A helical minibinder against a Glaciecola DUF2141 protein

The surface covered by the binder on this DUF2141 domain-containing protein from Glaciecola consisted mostly of loops. One stretch was largely aliphatic, and another placed a phenylalanine beside an arginine, with a helical aspartate nearby. The binder, 82 residues long, met this surface mainly through its first two helices. All structures and binding effects were computed, and none was measured experimentally.

Target sequence: MNLFQQLTLGSILVLSATAFTQAAEIQLTVSNIQVAKGSIQIAIFNSEETYNNGKAVVTKSIKVTADKLDVSFPNLIDGEYAIKLLHDENDNGRLDTNLVGMPTEGYGFSNNAGRFGPASYADANFAVVGDTPITINIR

Starting binder sequence: MNLTKKEAKELRGLIPFLADNVRRLSREGYSIELIYSLVDDAYQSIVNDLRADGKYDEDDIEYVRREFNKLFDLIAELAKQQ

Computed backbone of the complex, before any changes:
């Protein structure tokens, strides 16, 4: 490898390192939790494709002990995100529905979208630039 | 009316979803009484949620009732076939 190839490879590696991740943080408040049992399952998505395919970039499960909780998601890249919540009251890892398909457990979406059904990414997405507080009400 | 355009659109999307499930449950042999109770529970839950919110008026409640009447009419038609 000659001197210019070494500088080129070094520049490529430096450019990879210079893709600095700004350490953004989502500061989520989950409100209107109806019963203090089970867990809140949180899924964060960074694109419409991942949102529609269920491929969360971050997930977290938090035991419910109150009607409100605060949780942070650090080390994110600035960009567009969407959040899905479910209140898994019986810890079975899914949103339970009745025979006609109506949820029997709490749920929520970013921007408090989806009052009468699942929110689209277009309605749920929000910008994350640095520290980003967001509140989602369980429905 | 205080329902937003997005909320009204979501409600109008919910109705066909429930209608498909009503037809499926009827085909699967579930009783009309059970199917009615499931739809009525959904209806009452929505009305109770809107009233508890305090942002919505009786025109909003009436809009929900009219949309759900489509499901109750479907259930009545299915009941004639049993």
């Amino acid at each position: 490898m000659n001197l210019f190839q070494q500088l080129t490879l070094g520049s490529i590696l430096v450019l990879s390192a210079t893709a600095f991740t700004q350490a953004a943080e989502i500061q989520l408040t989950v409100s209107n939790i109806q019963v203090a049992k089970g867990s809140i399952q949180i899924a964060i998505f960074n694109s419409e494709e991942t949102y529609n395919n269920g491929k969360a970039v971050v997930t977290k499960s938090i035991k419910v002990t109150a009607d409100k909780l605060d949780v942070s998601f650090p080390n994110l890249i600035d960009g567009e995100y969407a959040i899905k919540l479910l209140h898994d009251e019986n810890d079975n890892g899914r949103l339970d529905t009745n025979l006609v398909g109506m949820p029997t457990e709490g749920y929520g979406f970013s921007n408090n979208a989806g009052r009468f059904g699942p929110a689209s990414y277009a309605d749920a997405n929000f910008a994350v630039v640095g520290d980003t507080p967001i509140t989602i009400n369980i429905r | 009316m205080n329902l937003t355009k997005k909320e009204a659109k979501e409600l109008r999307g919910l109705i066909p979803f429930l209608a498909d499930n009503v037809r499926r449950l009827s085909r699967e042999g579930y009783s009309i009484e059970l199917i009615y109770s499931l739809v009525d529970d959904a209806y009452q839950s929505i009305v109770n949620d809107l009233r508890a919110d305090g942002k919505y008026d009786e025109d909003d409640i009436e809009y929900v009732r009219r949309e759900f009447n489509k499901l109750f009419d479907l259930i009545a038609e299915l009941a004639k076939q049993q």

Substitutions always refer to the binder. Each variant was compared with the parent sequence, meaning the best design up to that point.

Glu7Val, in helix 1, was predicted to bind more weakly. Valine still touched target Phe116, but binder Leu3 lost that ring and binder Glu10 lost its hydrogen bond to the backbone of target Gly114. A new salt bridge from binder Asp49 to target Arg139 apparently did not compensate.

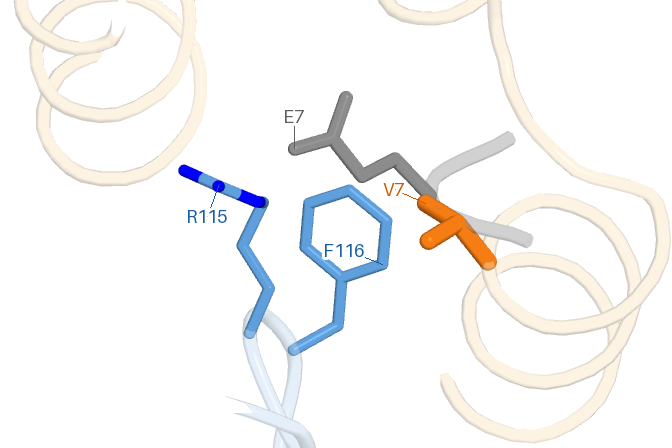
Glu7Val beside target Arg115 and Phe116, with the old side chain gray, the new one orange and target residues blue. These views use one predicted model apiece and draw its polar contacts as dashes; the description keeps to bonds found in a majority of the models.

Leu11Ala, also in helix 1, was predicted to be neutral and was not kept. Alanine retained the contact with target Phe116, so leucine's bulk seemed dispensable. The Asp49 bridge to target Arg139 appeared again, while binder Glu7 left Phe116 and binder Glu10 left target Gly114.

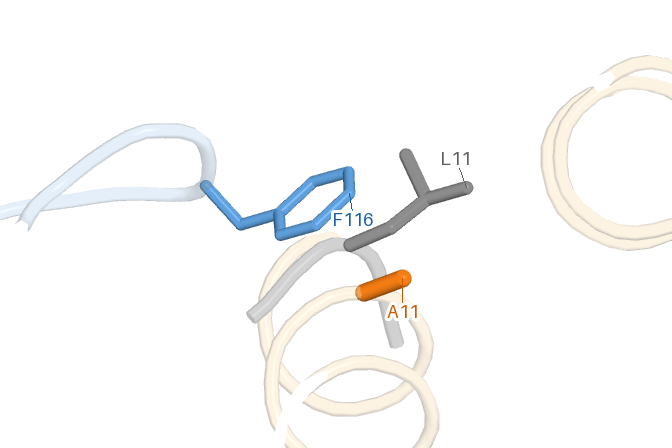
Leu11Ala next to target Phe116.

With Lys6Leu + Leu38Phe + Asp53Lys, the modelled interface deteriorated sharply, and the binder could not be placed reliably. Lys6 in helix 1 and Asp53 in helix 2 had formed salt bridges with target Asp123 and Arg115, respectively, and Leu38 in helix 2 had rested on target Leu99 and Val100. Charge repulsion at Arg115 or crowding by the new ring could have contributed.

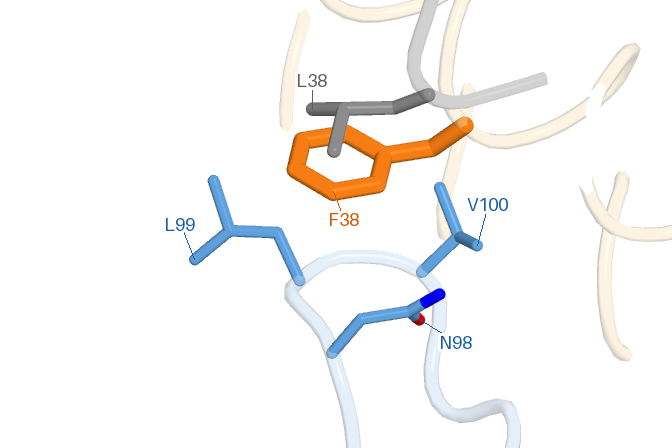
Leu38Phe with target Asn98, Leu99 and Val100.

The calculation disfavored Glu7Trp. Tryptophan lay against target Phe116 and, as with valine, binder Leu3 lost that contact while Asp49 gained target Arg139. Neither a small nor a large hydrophobic residue matched glutamate, suggesting that its charge suited the neighborhood of target Arg115.

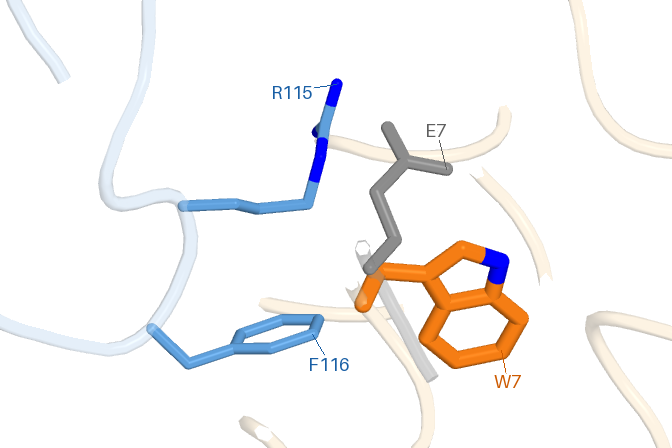
Glu7Trp near target Arg115 and Phe116.

Glu10Gln + Leu25Phe + Ala42Val was predicted to be strongly deleterious, leaving no dependable binding mode. In helix 1, Glu10 had hydrogen-bonded to the backbone of target Gly114, Arg115 and Phe116, and Leu25 had covered target Leu99 and Val100. Ala42 in helix 2 had touched target Met102. Glutamine may have been a poorer acceptor for backbone amides, but the two larger side chains could also have crowded the interface.

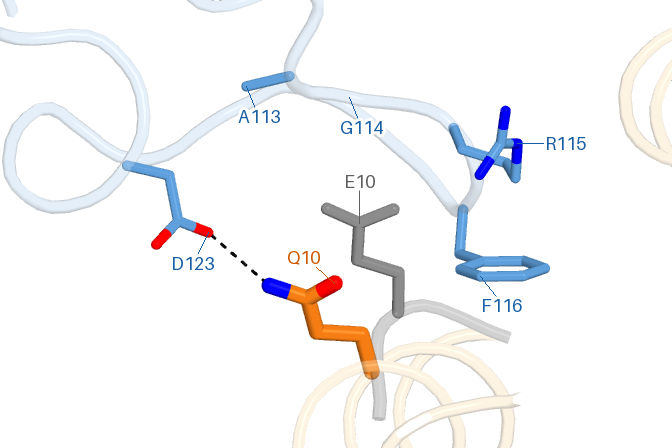
Glu10Gln with target Gly114, Arg115, Phe116 and Asp123.

Lys6Ser was predicted to bind more tightly and became the parent sequence. Lysine's salt bridge and packing with target Asp123 gave way to a serine hydrogen bond with the same residue. A short hydroxyl side chain may have met the carboxylate at less cost than ordering a long, flexible lysine.

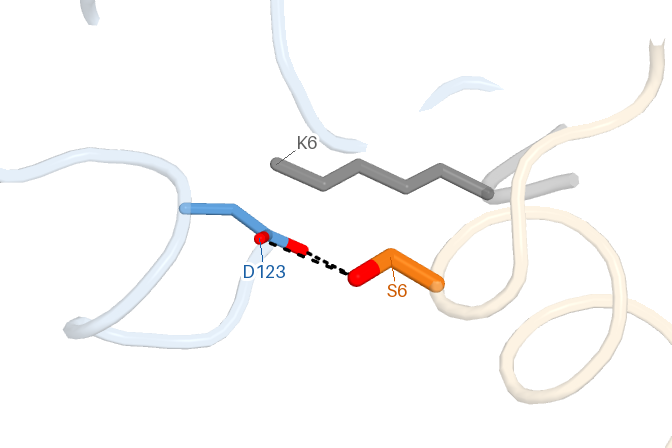
Lys6Ser opposite target Asp123.

The modelled interface improved with Phe17Tyr + Ile46Ala + Asp73Glu, and all three substitutions joined Ser6 in the parent sequence. Tyr17 in helix 1 kept phenylalanine's contact with target Gly101 and added a hydrogen bond to its backbone. Ala46 in helix 2 still touched target Phe116, perhaps leaving the ring more room. Position 73 in helix 3 had no persistent target contact before or after. The gain could not be assigned to any one substitution.

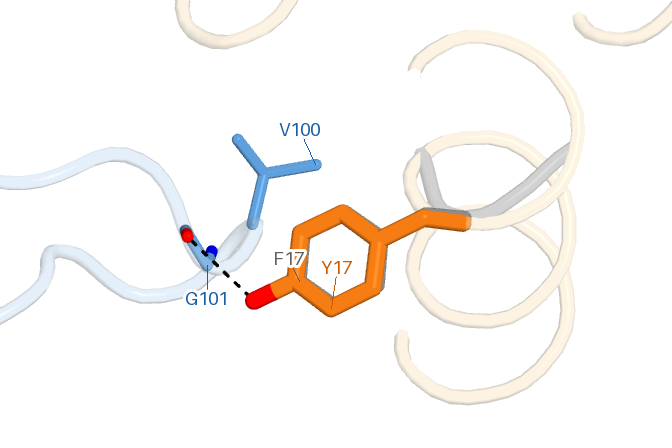
Phe17Tyr alongside target Val100 and Gly101.

Leu25Tyr was predicted to weaken binding. Leucine had reached both Leu99 and Val100 of the target, whereas tyrosine reached only Leu99, and binder Arg24 lost its hydrogen bond to the Leu99 backbone. The rigid ring probably fitted this aliphatic patch less closely.

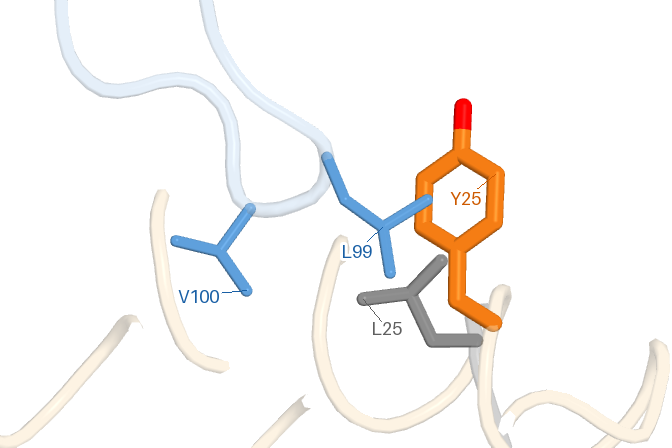
Leu25Tyr at target Leu99 and Val100.

Glu10Tyr + Tyr17Phe + Val22Ala, all in helix 1, was disfavored by the calculation. Tyr10 stayed against target Phe116 and hydrogen-bonded to target Ser120 and Asp123, but gave up glutamate's bonds to the backbone of Gly114 through Phe116. Phe17 lost the hydrogen bond to target Gly101, and position 22 only grazed target Val100 in either form. The backbone bonds may have been worth more than relief of the like-charge pairing between Glu10 and Asp123.

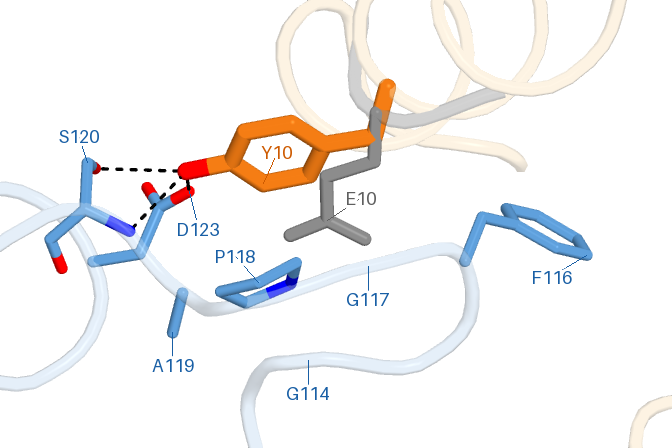
Glu10Tyr among target Gly114, Phe116, Ser120 and Asp123.

Glu7Ile + Glu10Gln + Leu50Asn was predicted to bind far more weakly, and its placement was uncertain. In this parent sequence, Glu7 formed a salt bridge with target Arg115, and both Glu7 and Leu50 of helix 2 lay against Arg115 and Phe116. Removing charge and hydrophobic cover while also altering the backbone partner Glu10 probably left that loop poorly held.

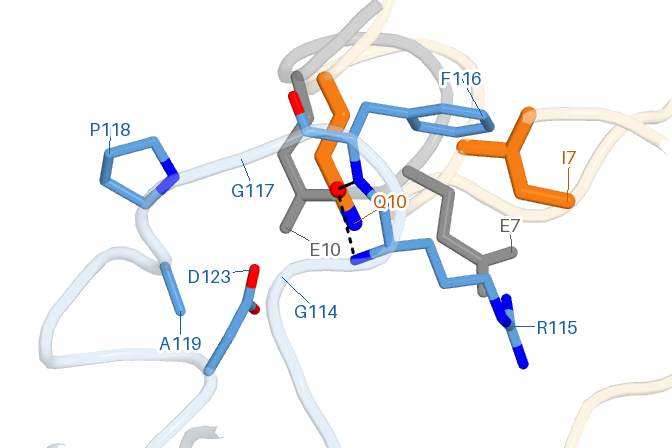
Glu10Gln and Glu7Ile near target Gly114, Arg115, Phe116 and Asp123.

The calculation strongly disfavored Glu7Tyr + Leu14Trp + Tyr56Lys and found no reliable complex. Besides removing the Glu7 salt bridge, the variant put a positive charge where Tyr56, in a binder loop, had hydrogen-bonded to and leaned on target Arg115. Leu14 in helix 1 had only brushed target Met102 and Phe116, but the space there may have been too small for tryptophan.

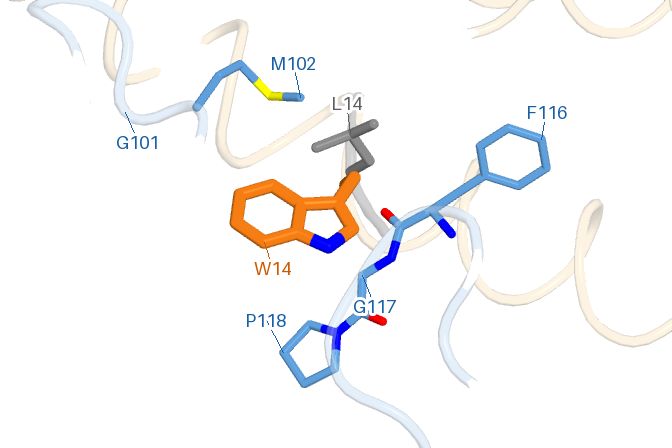
Leu14Trp, laid onto the earlier design's pose, with target Met102 and Phe116.

Leu3Ile, in the loop before helix 1, left predicted binding about the same and was not adopted. Isoleucine gave up leucine's steady contact with target Phe116, while binder Asp49 settled against target Arg115. The contact from position 3 therefore seemed to matter little.

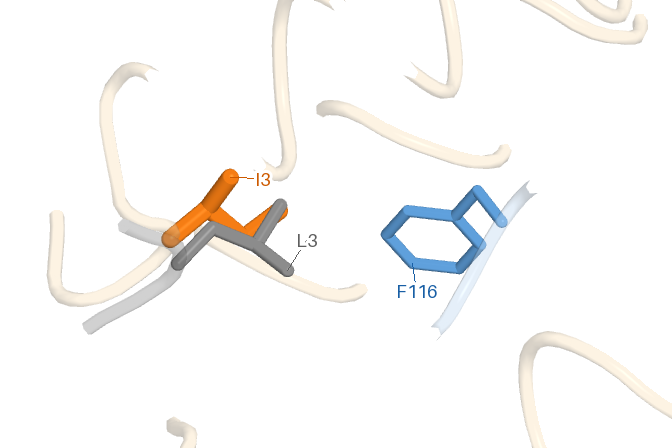
Leu3Ile and target Phe116.

Glu10Ile + Leu18Phe + Leu38Tyr was predicted to be highly deleterious, with no well-defined docking position. The isoleucine side chain could not reproduce the hydrogen bonds of Glu10. Rings also replaced Leu18 of helix 1, which had touched target Val100 and Met102, and Leu38, so both halves of the interface may have been disturbed.

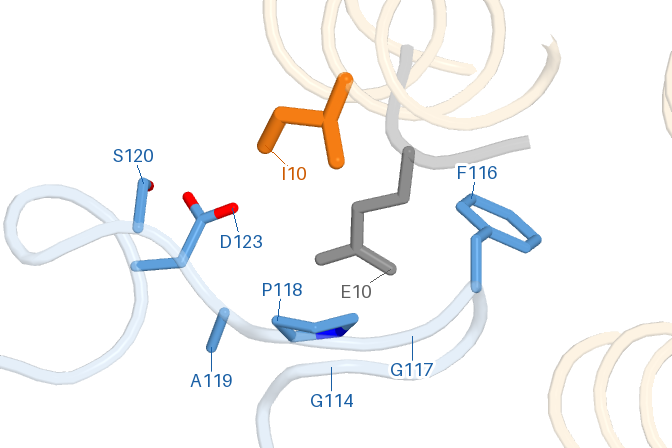
Glu10Ile near target Gly114, Phe116 and Asp123.

For Glu7Leu + Ala46Asn + Asp49Phe, the modelled interface deteriorated greatly. Leu7 kept only target Phe116, and Phe49 in helix 2 traded salt bridges with target Arg115 and Arg139 for packing against them. Asn46 added a hydrogen bond to Arg139. Binder Glu10 and Ser6 picked up Arg115, but Ser6 lost target Asp123. The new contacts apparently could not replace the acidic partners of the arginines.

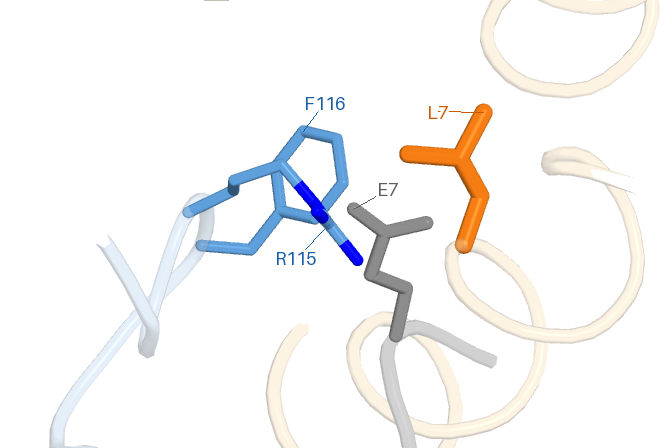
Glu7Leu beside target Arg115 and Phe116.

Leu25Met was predicted to be neutral, and leucine was retained. Methionine reached both Leu99 and Val100 of the target, although binder Leu38 lost Leu99. A flexible aliphatic chain seemed to follow this patch better than tyrosine had.

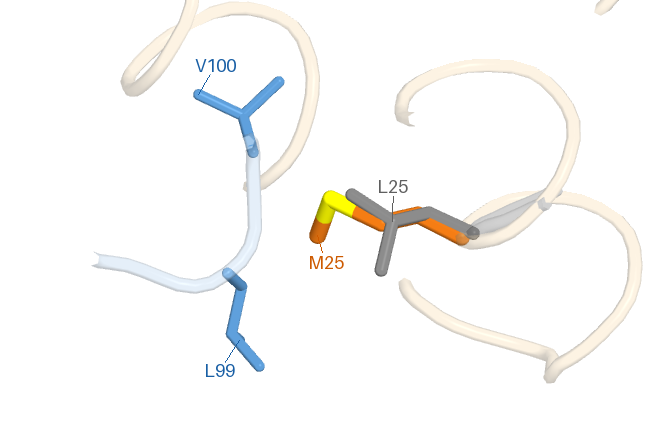
Leu25Met against target Leu99 and Val100.

The reversion Ser6Lys was predicted to bind much more weakly. It restored the salt bridge and packing with target Asp123 in place of the serine hydrogen bond. This confirmed the modelled preference for serine in a second background, though the contacts did not explain the size of the loss.

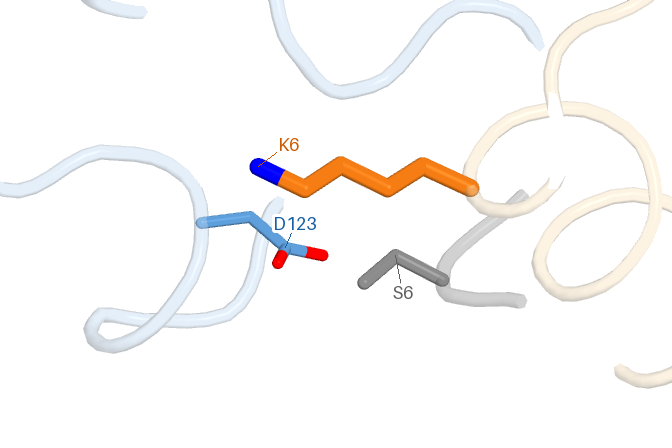
Ser6Lys facing target Asp123.

Leu14Ile was disfavored by the calculation. Both side chains made only marginal contact with target Met102 and Phe116, so the contacts offered no explanation. Branching close to the backbone may have suited helix 1 less well.

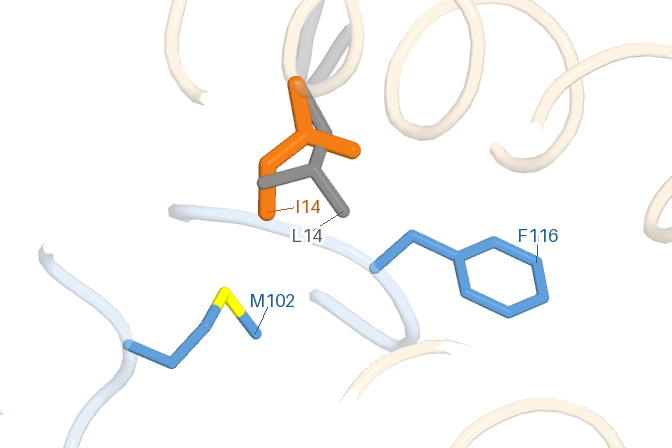
Leu14Ile near target Met102 and Phe116.

Predicted binding fell steeply with Leu11Asp + Tyr17Leu + Leu38Tyr, and no trustworthy arrangement emerged. Aspartate put a charge where Leu11 had touched target Phe116, Leu17 lacked the ring and hydroxyl that had met target Gly101, and Tyr38 added bulk beside target Leu99 and Val100. Any of these could have been responsible.

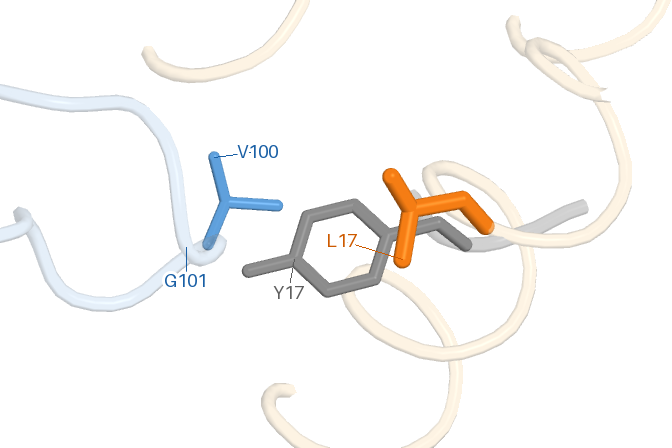
Tyr17Leu, laid onto the earlier design's pose, with target Val100 and Gly101.

Leu3Ile + Tyr17Phe + Leu18Ile was predicted to be neutral and was not carried forward. Ile3 lost target Phe116, Phe17 touched target Gly101 without a hydrogen bond, and Ile18 kept target Met102 but not Val100. Binder Leu25 also left Val100, while binder Leu14 gained firmer contact with Met102. The Tyr17 hydroxyl thus appeared dispensable, at least in this combination.

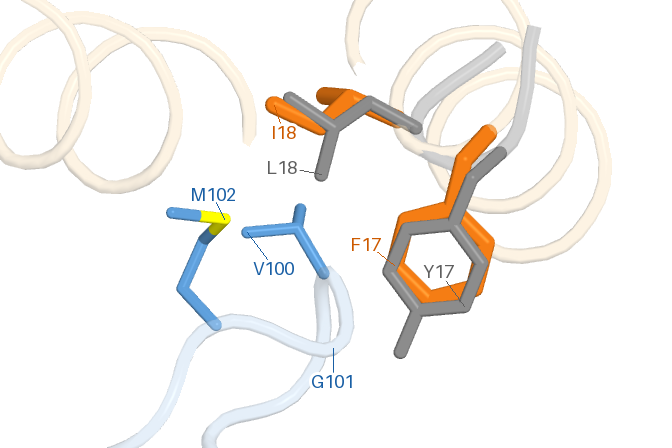
Tyr17Phe and Leu18Ile with target Val100, Gly101 and Met102.

The best design overall carried Lys6Ser + Phe17Tyr + Ile46Ala + Asp73Glu. It had a confidently modelled interface and was predicted to bind far more tightly than the starting design.

Final binder sequence: MNLTKSEAKELRGLIPYLADNVRRLSREGYSIELIYSLVDDAYQSAVNDLRADGKYDEDDIEYVRREFNKLFELIAELAKQQ

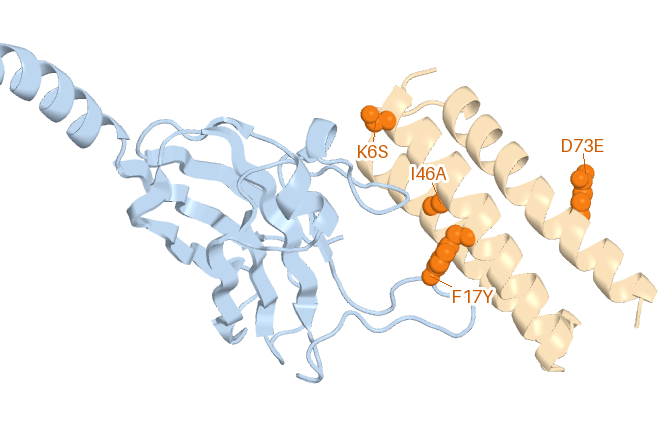
The final complex, with the target pale blue, the binder pale orange and side chains that differ from the start as orange spheres.

Around target Arg115 and Phe116, the predictions favored acidic and nonpolar side chains together. Binder Glu10 held the loop backbone, Glu7, Asp49 and Asp53 paired with Arg115, and Tyr56 hydrogen-bonded to it. Asp49 also reached target Arg139. Leu11, Ala46 and Leu50 covered Phe116, with alanine sufficient at 11. Opposite target Asp123, serine was preferred to lysine at binder position 6.

Along target Leu99 to Met102, the predictions favored designs with aliphatic residues at binder positions 18, 25, 38 and 42 and an aromatic ring at 17, while binder Asn21 and Arg24 bonded to the target backbone. They argued against hydrophobic residues at 7, tyrosine at 25 and isoleucine at 14. Replacing Glu10, putting a ring at 38 or placing lysine near Arg115 was also disfavored, although these were seen only alongside other substitutions.